Start with a tryptophan. It sits on a helix of the target with its broad, greasy ring exposed, and any binder that lands here has to decide what to do with it. The target is a bacterial nucleotidyltransferase domain-containing protein, from a family of enzymes that transfer nucleotide groups.

The target sequence: MPTTQTDRAELIAQWLPKICEALLRADPDIVAIVQFGSSVYAPELALDLDLLVVTKCKKDDGVYWNTVWSAGQPFWVDVIVVEAGKPLGFLSAAVHAFGRLVFGDKQAVEEVTKEMPVPTFEEARRVLKAGEAYLRDAAQEQDDIVREAHYRNAFNALFDAARLAAMAFLLREETRWGVLLDRLPDPFDQRFRSIVYDLHVVIFYRRELPLDMEAEFERQRERVAQFISDLEAARRTP

The starting binder, a minibinder: GTQRVIYKILKIAYHKEPVEKAQQLSQAFLKLLKENPKLTREQFKEAVAKYVDPEVEKELNALIDYEHEHGNF

Predicted starting complex, target first:
Amino acid sequence: MPTTQTDRAELIAQWLPKICEALLRADPDIVAIVQFGSSVYAPELALDLDLLVVTKCKKDDGVYWNTVWSAGQPFWVDVIVVEAGKPLGFLSAAVHAFGRLVFGDKQAVEEVTKEMPVPTFEEARRVLKAGEAYLRDAAQEQDDIVREAHYRNAFNALFDAARLAAMAFLLREETRWGVLLDRLPDPFDQRFRSIVYDLHVVIFYRRELPLDMEAEFERQRERVAQFISDLEAARRTP
Amino acid sequence: GTQRVIYKILKIAYHKEPVEKAQQLSQAFLKLLKENPKLTREQFKEAVAKYVDPEVEKELNALIDYEHEHGNF
């Protein structure tokens, strides 16, 4: 297995063909495989490899899960499976915005993702407000464990707001899958990755909570609010 | 079902444990599934206890209890 200094992005890239080959052996009806999520938009920070599998005939979920469990890679792989021609549902925006075709038929992917609402900057702002609600709940909670969970959720909601704004920017009117950037342009890309690291990786997953929750939340809230506004303004410029 | 609960456990383990421990837990569940199509609460907890650090074990035991109480295995 690789050492503790191995670049996560390189490790995922190294294993991706092996994982795809294993999936294709397990289900010969697969017509497309798409990498999406944080391994696309923030590869150096990715905890997981997220894969969408489009197949002519979906097998039992265990076929896919056991395949990726036994492949040997030193990171988690999430596999979402949809039958060709069927709607993917709520993941369609994420796959459109942060998806990269690894194997197969681009049109099959477009078909399963075509019928979904494009996220809006206003939706991102509503999720930002949900973070404020978590913070208020935390401030009134007497149980230390529950209060800490509310704080973690508050910061993660700020990350979710930033992610939705990024998707709203990337998913322009009548966006054709695979034509547009799968990452934000700089300086937005660097700002987004910093937000992902601070809010999603450090605070939410690692539980490295700040000493002053309210002050840090307000700082991060202002940062994310400004990120949303700047993206919206930049979208209107072109 | 049993495999969905294993999926949830392994995702947490890969996120919070050293990769070697998460892979050992994964192999333990694959072996258990070959021997038994369904796992008991005790089998889940025993596997977790063997490979996972105490803080993460507490979280995973709570998940196992929740899933069992809701009829997911």

That tryptophan is the target's W69. Around it lie two more, W65 and W76, with F75 and P74 in a nearby loop. The polar features are the acids D48 and D78, the basic R207, and exposed backbone at G72 and Q73. The binder's first helix supplies most of the starting contacts: I6, Y7 and L10 on W69, Y14 on F75 and W76, K11 paired with D78, H15 with D48. Its second helix adds V19, Q23 and L30, and E59, from the fourth helix, pairs with R207.

Everything here is computed, structures and outcomes alike; nobody has measured any of this binding. Each candidate is compared with the incumbent, the best design so far.

### I6R, L10A and Y14F

Three swaps on the first helix. In the incumbent, I6 rests on the target's W69, L10 touches W69 and W76, and Y14 lies against F75 and W76.

Binding was evaluated for I6R, L10A and Y14F together, which are predicted to hurt binding. The incumbent stays. The model can't place the new side chains reliably. One plausible reason is lost greasy contact, since alanine is much smaller than leucine, but the trio can't say which swap matters.

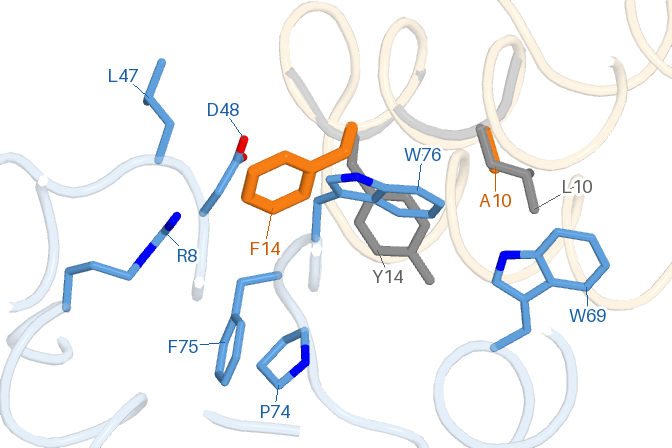
Y14F and L10A near the target's W69, F75 and W76, with old side chains in gray, new ones in orange and target residues in blue. Dashes in these pictures mark polar contacts in a single prediction; a bond that most other predictions lack is treated as absent in the text.

### Y14I

Now position 14 alone. The binder's Y14 lies against the target's F75 and W76, and isoleucine keeps the grease but drops the ring.

The Y14I variant is predicted to bind the target far worse. The incumbent stays. There is no dependable placement for the isoleucine, so the reason is a guess: an aromatic ring probably suits these aromatic neighbors better than a branched chain.

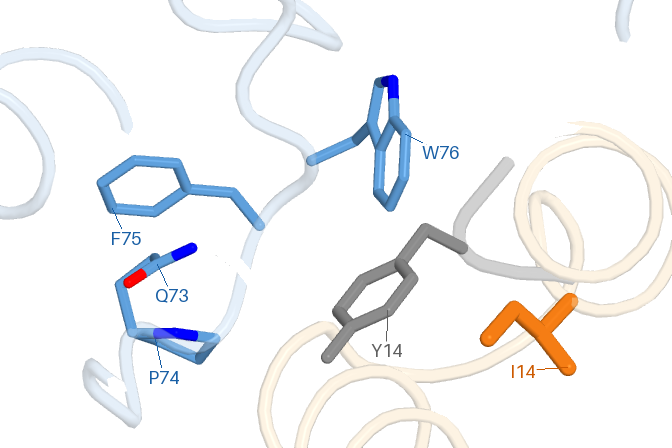
Y14I, laid onto the earlier pose, beside the target's P74, F75 and W76.

### K16R

Position 16 looks awkward from the start: the binder's K16 sits close to the target's R207, positive near positive. The swap to arginine keeps that charge.

Our calculations indicate that K16R favors complex formation with the target. It becomes the incumbent. The like charges are still close, but R16 now lies against R207. Arginine's flat, broad end group may make that contact worth more than the repulsion costs.

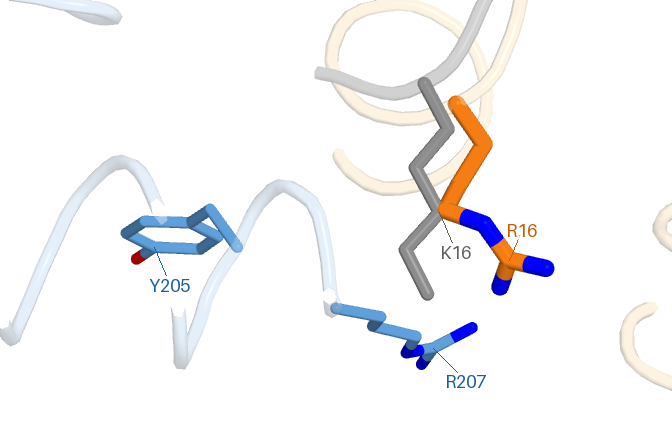
K16R beside the target's Y205 and R207.

### Y14T

Back to position 14, where the incumbent still has its tyrosine on the target's F75 and W76. Threonine is small and keeps a hydroxyl.

Binding was evaluated for Y14T, which is predicted to hurt binding badly. The incumbent stays. The threonine has no reliable modelled position, but it is probably too small to replace the ring's contact.

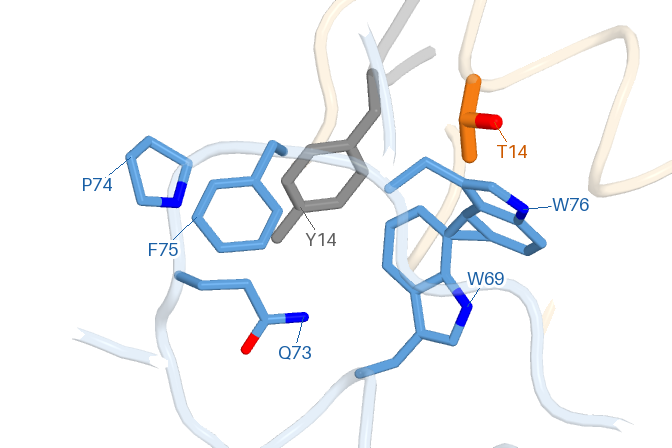
Y14T near the target's P74, F75 and W76.

### S26D

On the second helix, the binder's S26 makes only a glancing contact with the target's W69. The swap puts an acid there.

The S26D variant is predicted to bind the target far worse. The incumbent stays. The aspartate's placement is uncertain; a likely reason is that a negative charge gains little beside a greasy ring and pays to give up water.

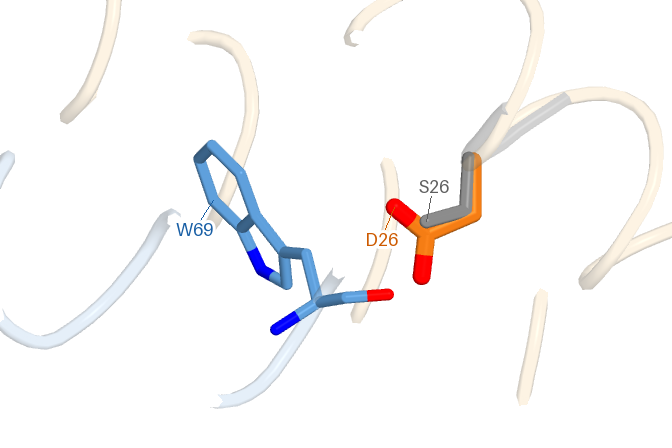
S26D, laid onto the earlier pose, next to the target's W69.

### H15K

The binder's H15 hydrogen-bonds to the target's D48 and also rests on D48 and Y205. Lysine offers a full positive charge to that acid.

Our calculations indicate that H15K strongly disfavors complex formation with the target. The incumbent stays. K15 does form a salt bridge with D48, but the contact with Y205 is gone, and the binder's L30 loses its touch on N66 and S70. Perhaps the new charge pair doesn't repay the lost packing.

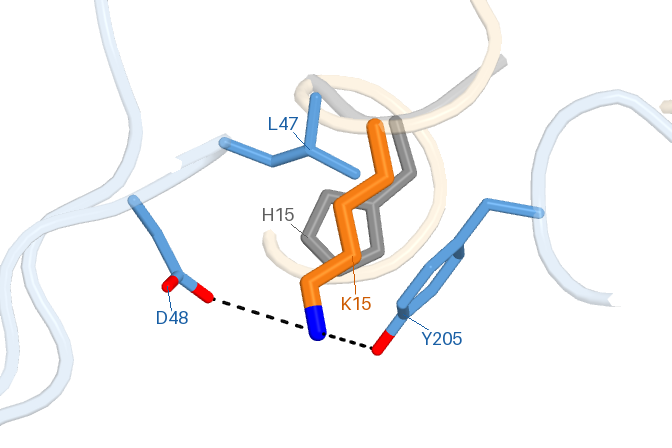
H15K with the target's L47, D48 and Y205.

### R4E, Y14E and V19I

Three swaps across two helices. The binder's R4 pairs with the target's D61 and lies on W65; Y14 is on F75 and W76; V19 touches P74.

Binding was evaluated for R4E, Y14E and V19I together, which are predicted to hurt binding badly. The incumbent stays. None of the new side chains is placed with confidence. R4E swaps an attraction to D61 for a likely repulsion, though the blame can't be divided among the three.

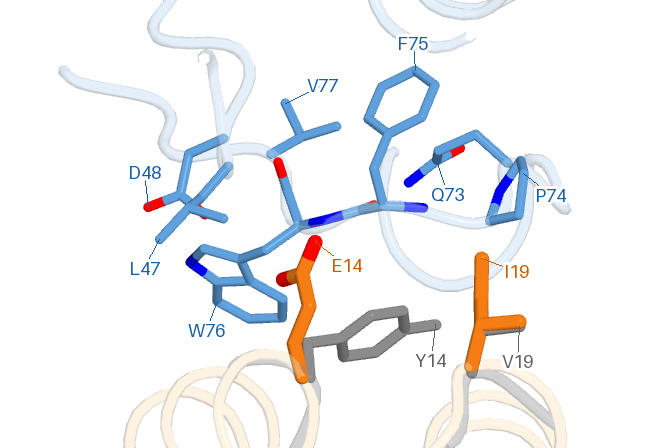
Y14E and V19I, laid onto the earlier pose, around the target's P74, F75 and W76.

### K11P

The binder's K11 rests on the target's W76 and forms a salt bridge with D78. Proline can't carry that charge.

The K11P variant is predicted to bind the target about as well. With no gain, the incumbent stays. P11 still touches W76, while the binder's Y7 picks up a hydrogen bond to the backbone of V79 and Y14 reaches P74. Those gains may offset the lost salt bridge.

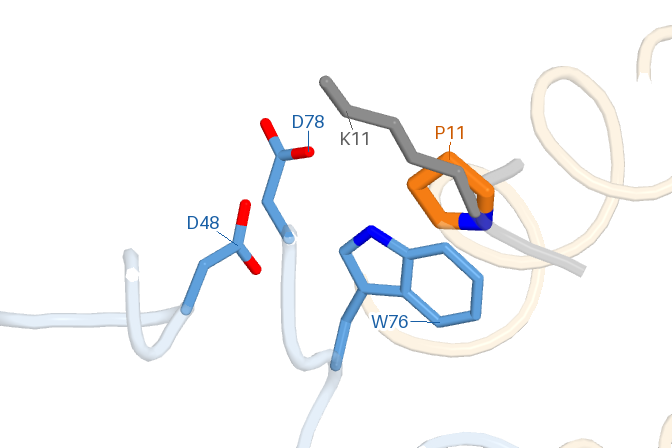
K11P beside the target's D48, W76 and D78.

### Q3F, R4M and S26T

The binder's Q3 touches the target's W65, R4 touches W65 and pairs with D61, and S26 just grazes W69. The swaps bring in a ring, a greasy chain and a slightly larger hydroxyl residue.

Our calculations indicate that Q3F, R4M and S26T together favor complex formation with the target. The trio becomes the incumbent. F3 now spans G62, W65, N66 and W69, M4 stays on W65, and T26 sits properly against W69. More greasy contact with the tryptophans probably helps, even with the D61 salt bridge given up, but no single swap earns the credit.

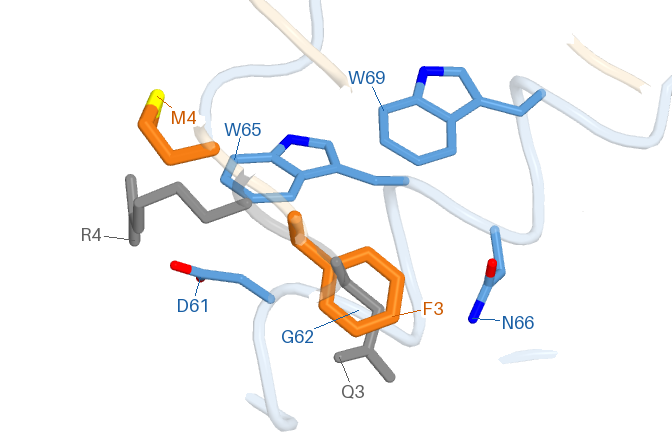
Q3F and R4M against the target's D61, G62, W65, N66 and W69.

### L30N

The binder's L30 lies against the target's W69 and S70. Asparagine trades that grease for polarity.

Binding was evaluated for L30N, which is predicted to help binding. It becomes the incumbent. N30 hydrogen-bonds with N66, W69 and S70, so the likely reason is that this spot has polar partners a leucine can't use.

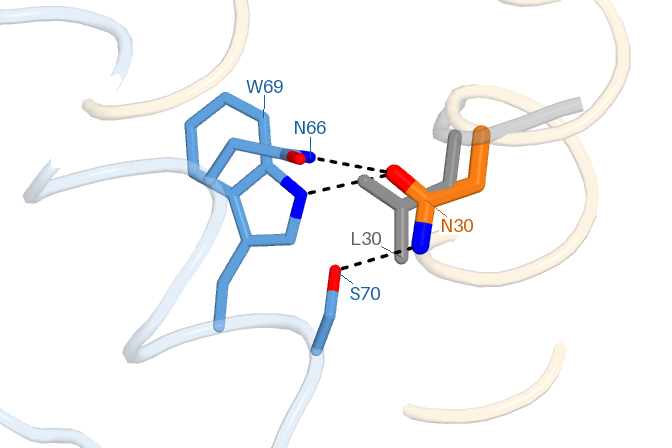
L30N among the target's N66, W69 and S70.

### I6V, R16Q and K58Y

The binder's I6 rests on the target's W69, R16 lies against R207, and K58, on the fourth helix, touches I145.

The variant with I6V, R16Q and K58Y is predicted to bind the target far worse. The incumbent stays. Yet V6 still touches W69, Q16 hydrogen-bonds to R207, and Y58 still meets I145. The only listed loss is F3's touch on N66. These contacts don't explain so large a drop.

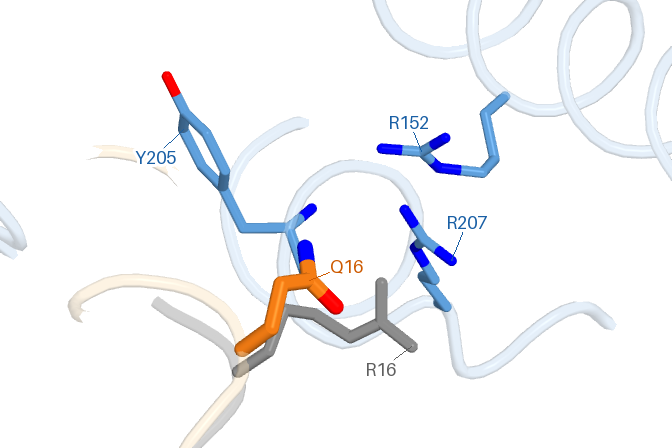
R16Q near the target's R152, Y205 and R207.

### F3I, I6M and R16W

The binder's F3 covers the target's G62, W65, N66 and W69; I6 rests on W69; R16 lies on R207.

Our calculations indicate that F3I, I6M and R16W together strongly disfavor complex formation with the target. The incumbent stays. I3 keeps only W65, M6 finds no stable contact, and W16 touches R206 and R207. Elsewhere, Y7 lets go of W65, and N30 loses its hydrogen bonds to N66 and W69. Shrinking the ring at position 3 may contribute, but the trio hides each share.

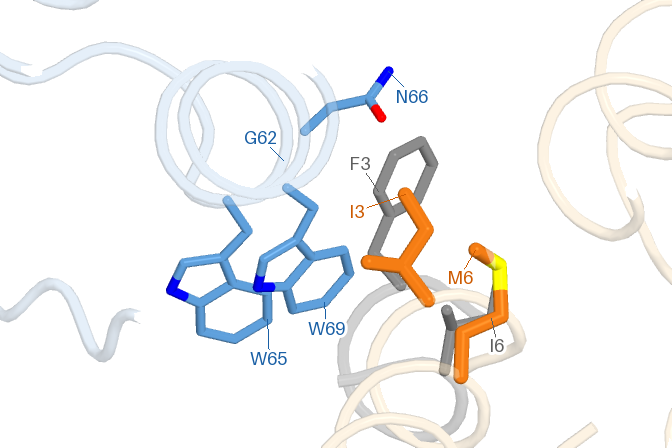
F3I and I6M around the target's G62, W65, N66 and W69.

### K11P, revisited

The same swap, in a changed incumbent. The binder's K11 again touches the target's W76 and pairs with D78.

Binding was evaluated for K11P, which this time is predicted to hurt binding badly. The incumbent stays. P11 keeps W76 and loses the salt bridge, as before, but no new contacts appear elsewhere to compensate. That may be the difference.

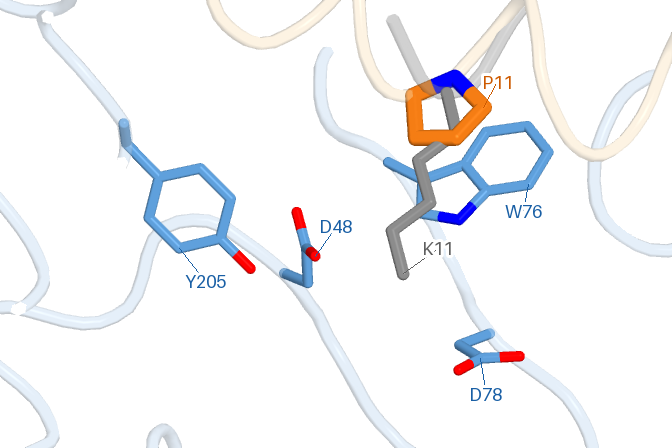
K11P in the later incumbent, with the target's D48, W76 and D78.

### L10Y

The binder's L10 touches two of the target's tryptophans, W69 and W76. Tyrosine would add a ring and a hydroxyl.

The L10Y variant is predicted to bind the target far worse. The incumbent stays. The tyrosine has no trustworthy placement; it may simply be too big for the space leucine fills.

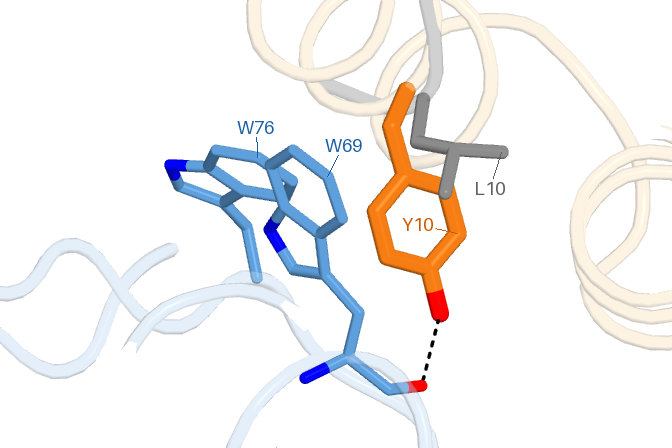
L10Y between the target's W69 and W76.

### Q23R

The binder's Q23 uses its side chain to hydrogen-bond to the backbone of the target's G72. Arginine is longer and charged.

Our calculations indicate that Q23R strongly disfavors complex formation with the target. The incumbent stays. Puzzlingly, R23 keeps the hydrogen bond to G72, so the contacts don't account for the loss.

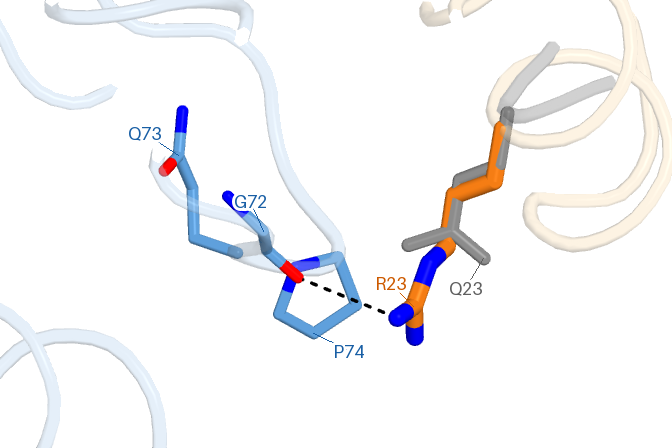
Q23R at the target's G72, Q73 and P74.

### Y14Q

Position 14 once more, tyrosine still on the target's F75 and W76. Glutamine is polar, with no ring.

Binding was evaluated for Y14Q, which is predicted to hurt binding badly. The incumbent stays. The glutamine can't be placed with confidence, but losing the aromatic ring is again the likely cost.

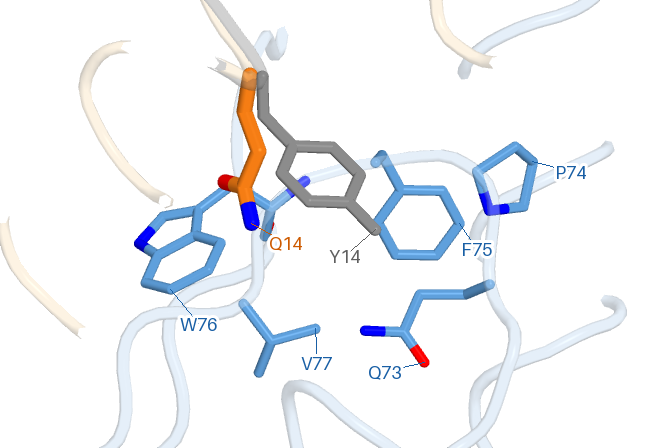
Y14Q, laid onto the earlier pose, near the target's P74, F75 and W76.

### N30D

The binder's N30 hydrogen-bonds with the target's N66, W69 and S70. Aspartate is nearly the same size but negatively charged.

The N30D variant is predicted to bind the target far worse. The incumbent stays. D30 keeps only the bond to N66, and Y7 loses its contact with W69. Asparagine can both donate and accept hydrogen bonds, while a charged aspartate only accepts, which may be why it satisfies fewer partners.

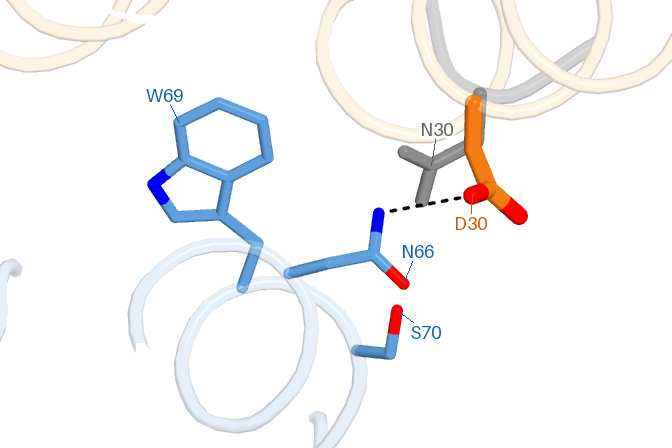
N30D with the target's N66, W69 and S70.

### L10W, Y14Q and R16P

The binder's L10 is on the target's W69 and W76, Y14 on F75 and W76, and R16 on R207.

Our calculations indicate that L10W, Y14Q and R16P together strongly disfavor complex formation with the target. The incumbent stays. No new side chain is placed reliably. Y14Q alone already looked costly, so it probably contributes; the other shares are unknown.

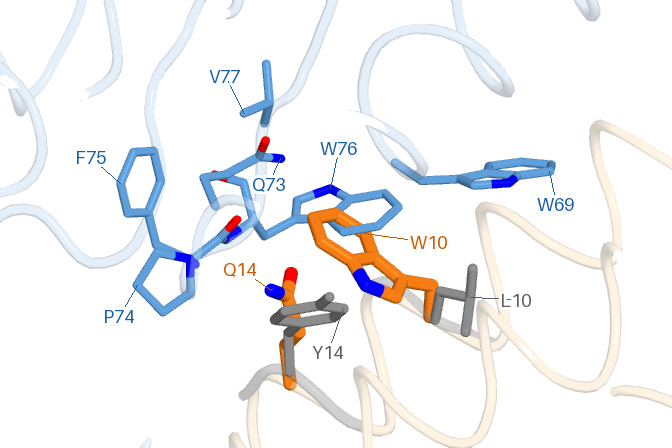
Y14Q and L10W, laid onto the earlier pose, near the target's W69, F75 and W76.

### Where the design ends up

The best design carries Q3F, R4M, K16R, S26T and L30N, and is predicted to bind far better than the start.

The final binder: GTFMVIYKILKIAYHREPVEKAQQLTQAFNKLLKENPKLTREQFKEAVAKYVDPEVEKELNALIDYEHEHGNF

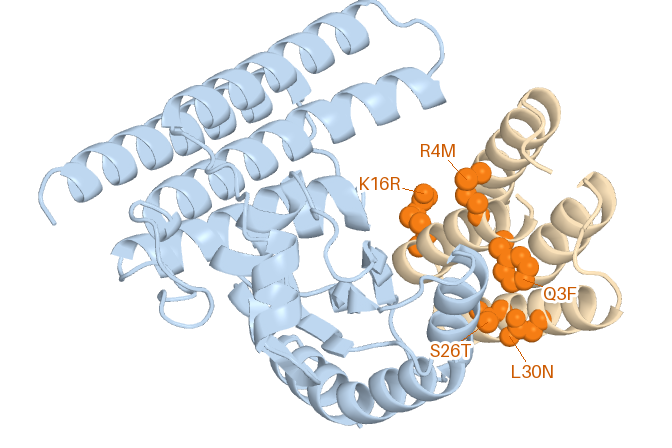
The whole final complex, target in pale blue and binder in pale orange, with the changed side chains as orange spheres.

### What this target wants

The predictions favor a first helix that meets the target's tryptophans with well-fitted, mostly greasy side chains. Position 14 is the clearest case: keep tyrosine against F75 and W76, because isoleucine, threonine and glutamine each look far worse alone. Phenylalanine was only tried in company, so the hydroxyl's value is open. At position 10, keep leucine; tyrosine alone looks far worse, and alanine and tryptophan appear only in losing groups.

Phenylalanine at 3, methionine at 4 and threonine at 26 are favored as a set, with their separate shares unknown. Avoid an acid at 26.

Polar positions need matching, not just charge. Asparagine at 30 is favored over both leucine and aspartate. Histidine at 15 is favored over lysine, even though lysine pairs with D48. Keep glutamine at 23, although the contacts don't say why. Lysine at 11 is the safer choice, since proline was neutral in one setting and costly in another. At 16, arginine is favored over lysine beside R207; its other replacements lost only in groups.

Some positions remain open. Changes at 6, 19 and 58 were never tested alone, and Y7 and E59 were never changed, though their modelled contacts with the tryptophans, D78 and R207 are good reasons to leave them be.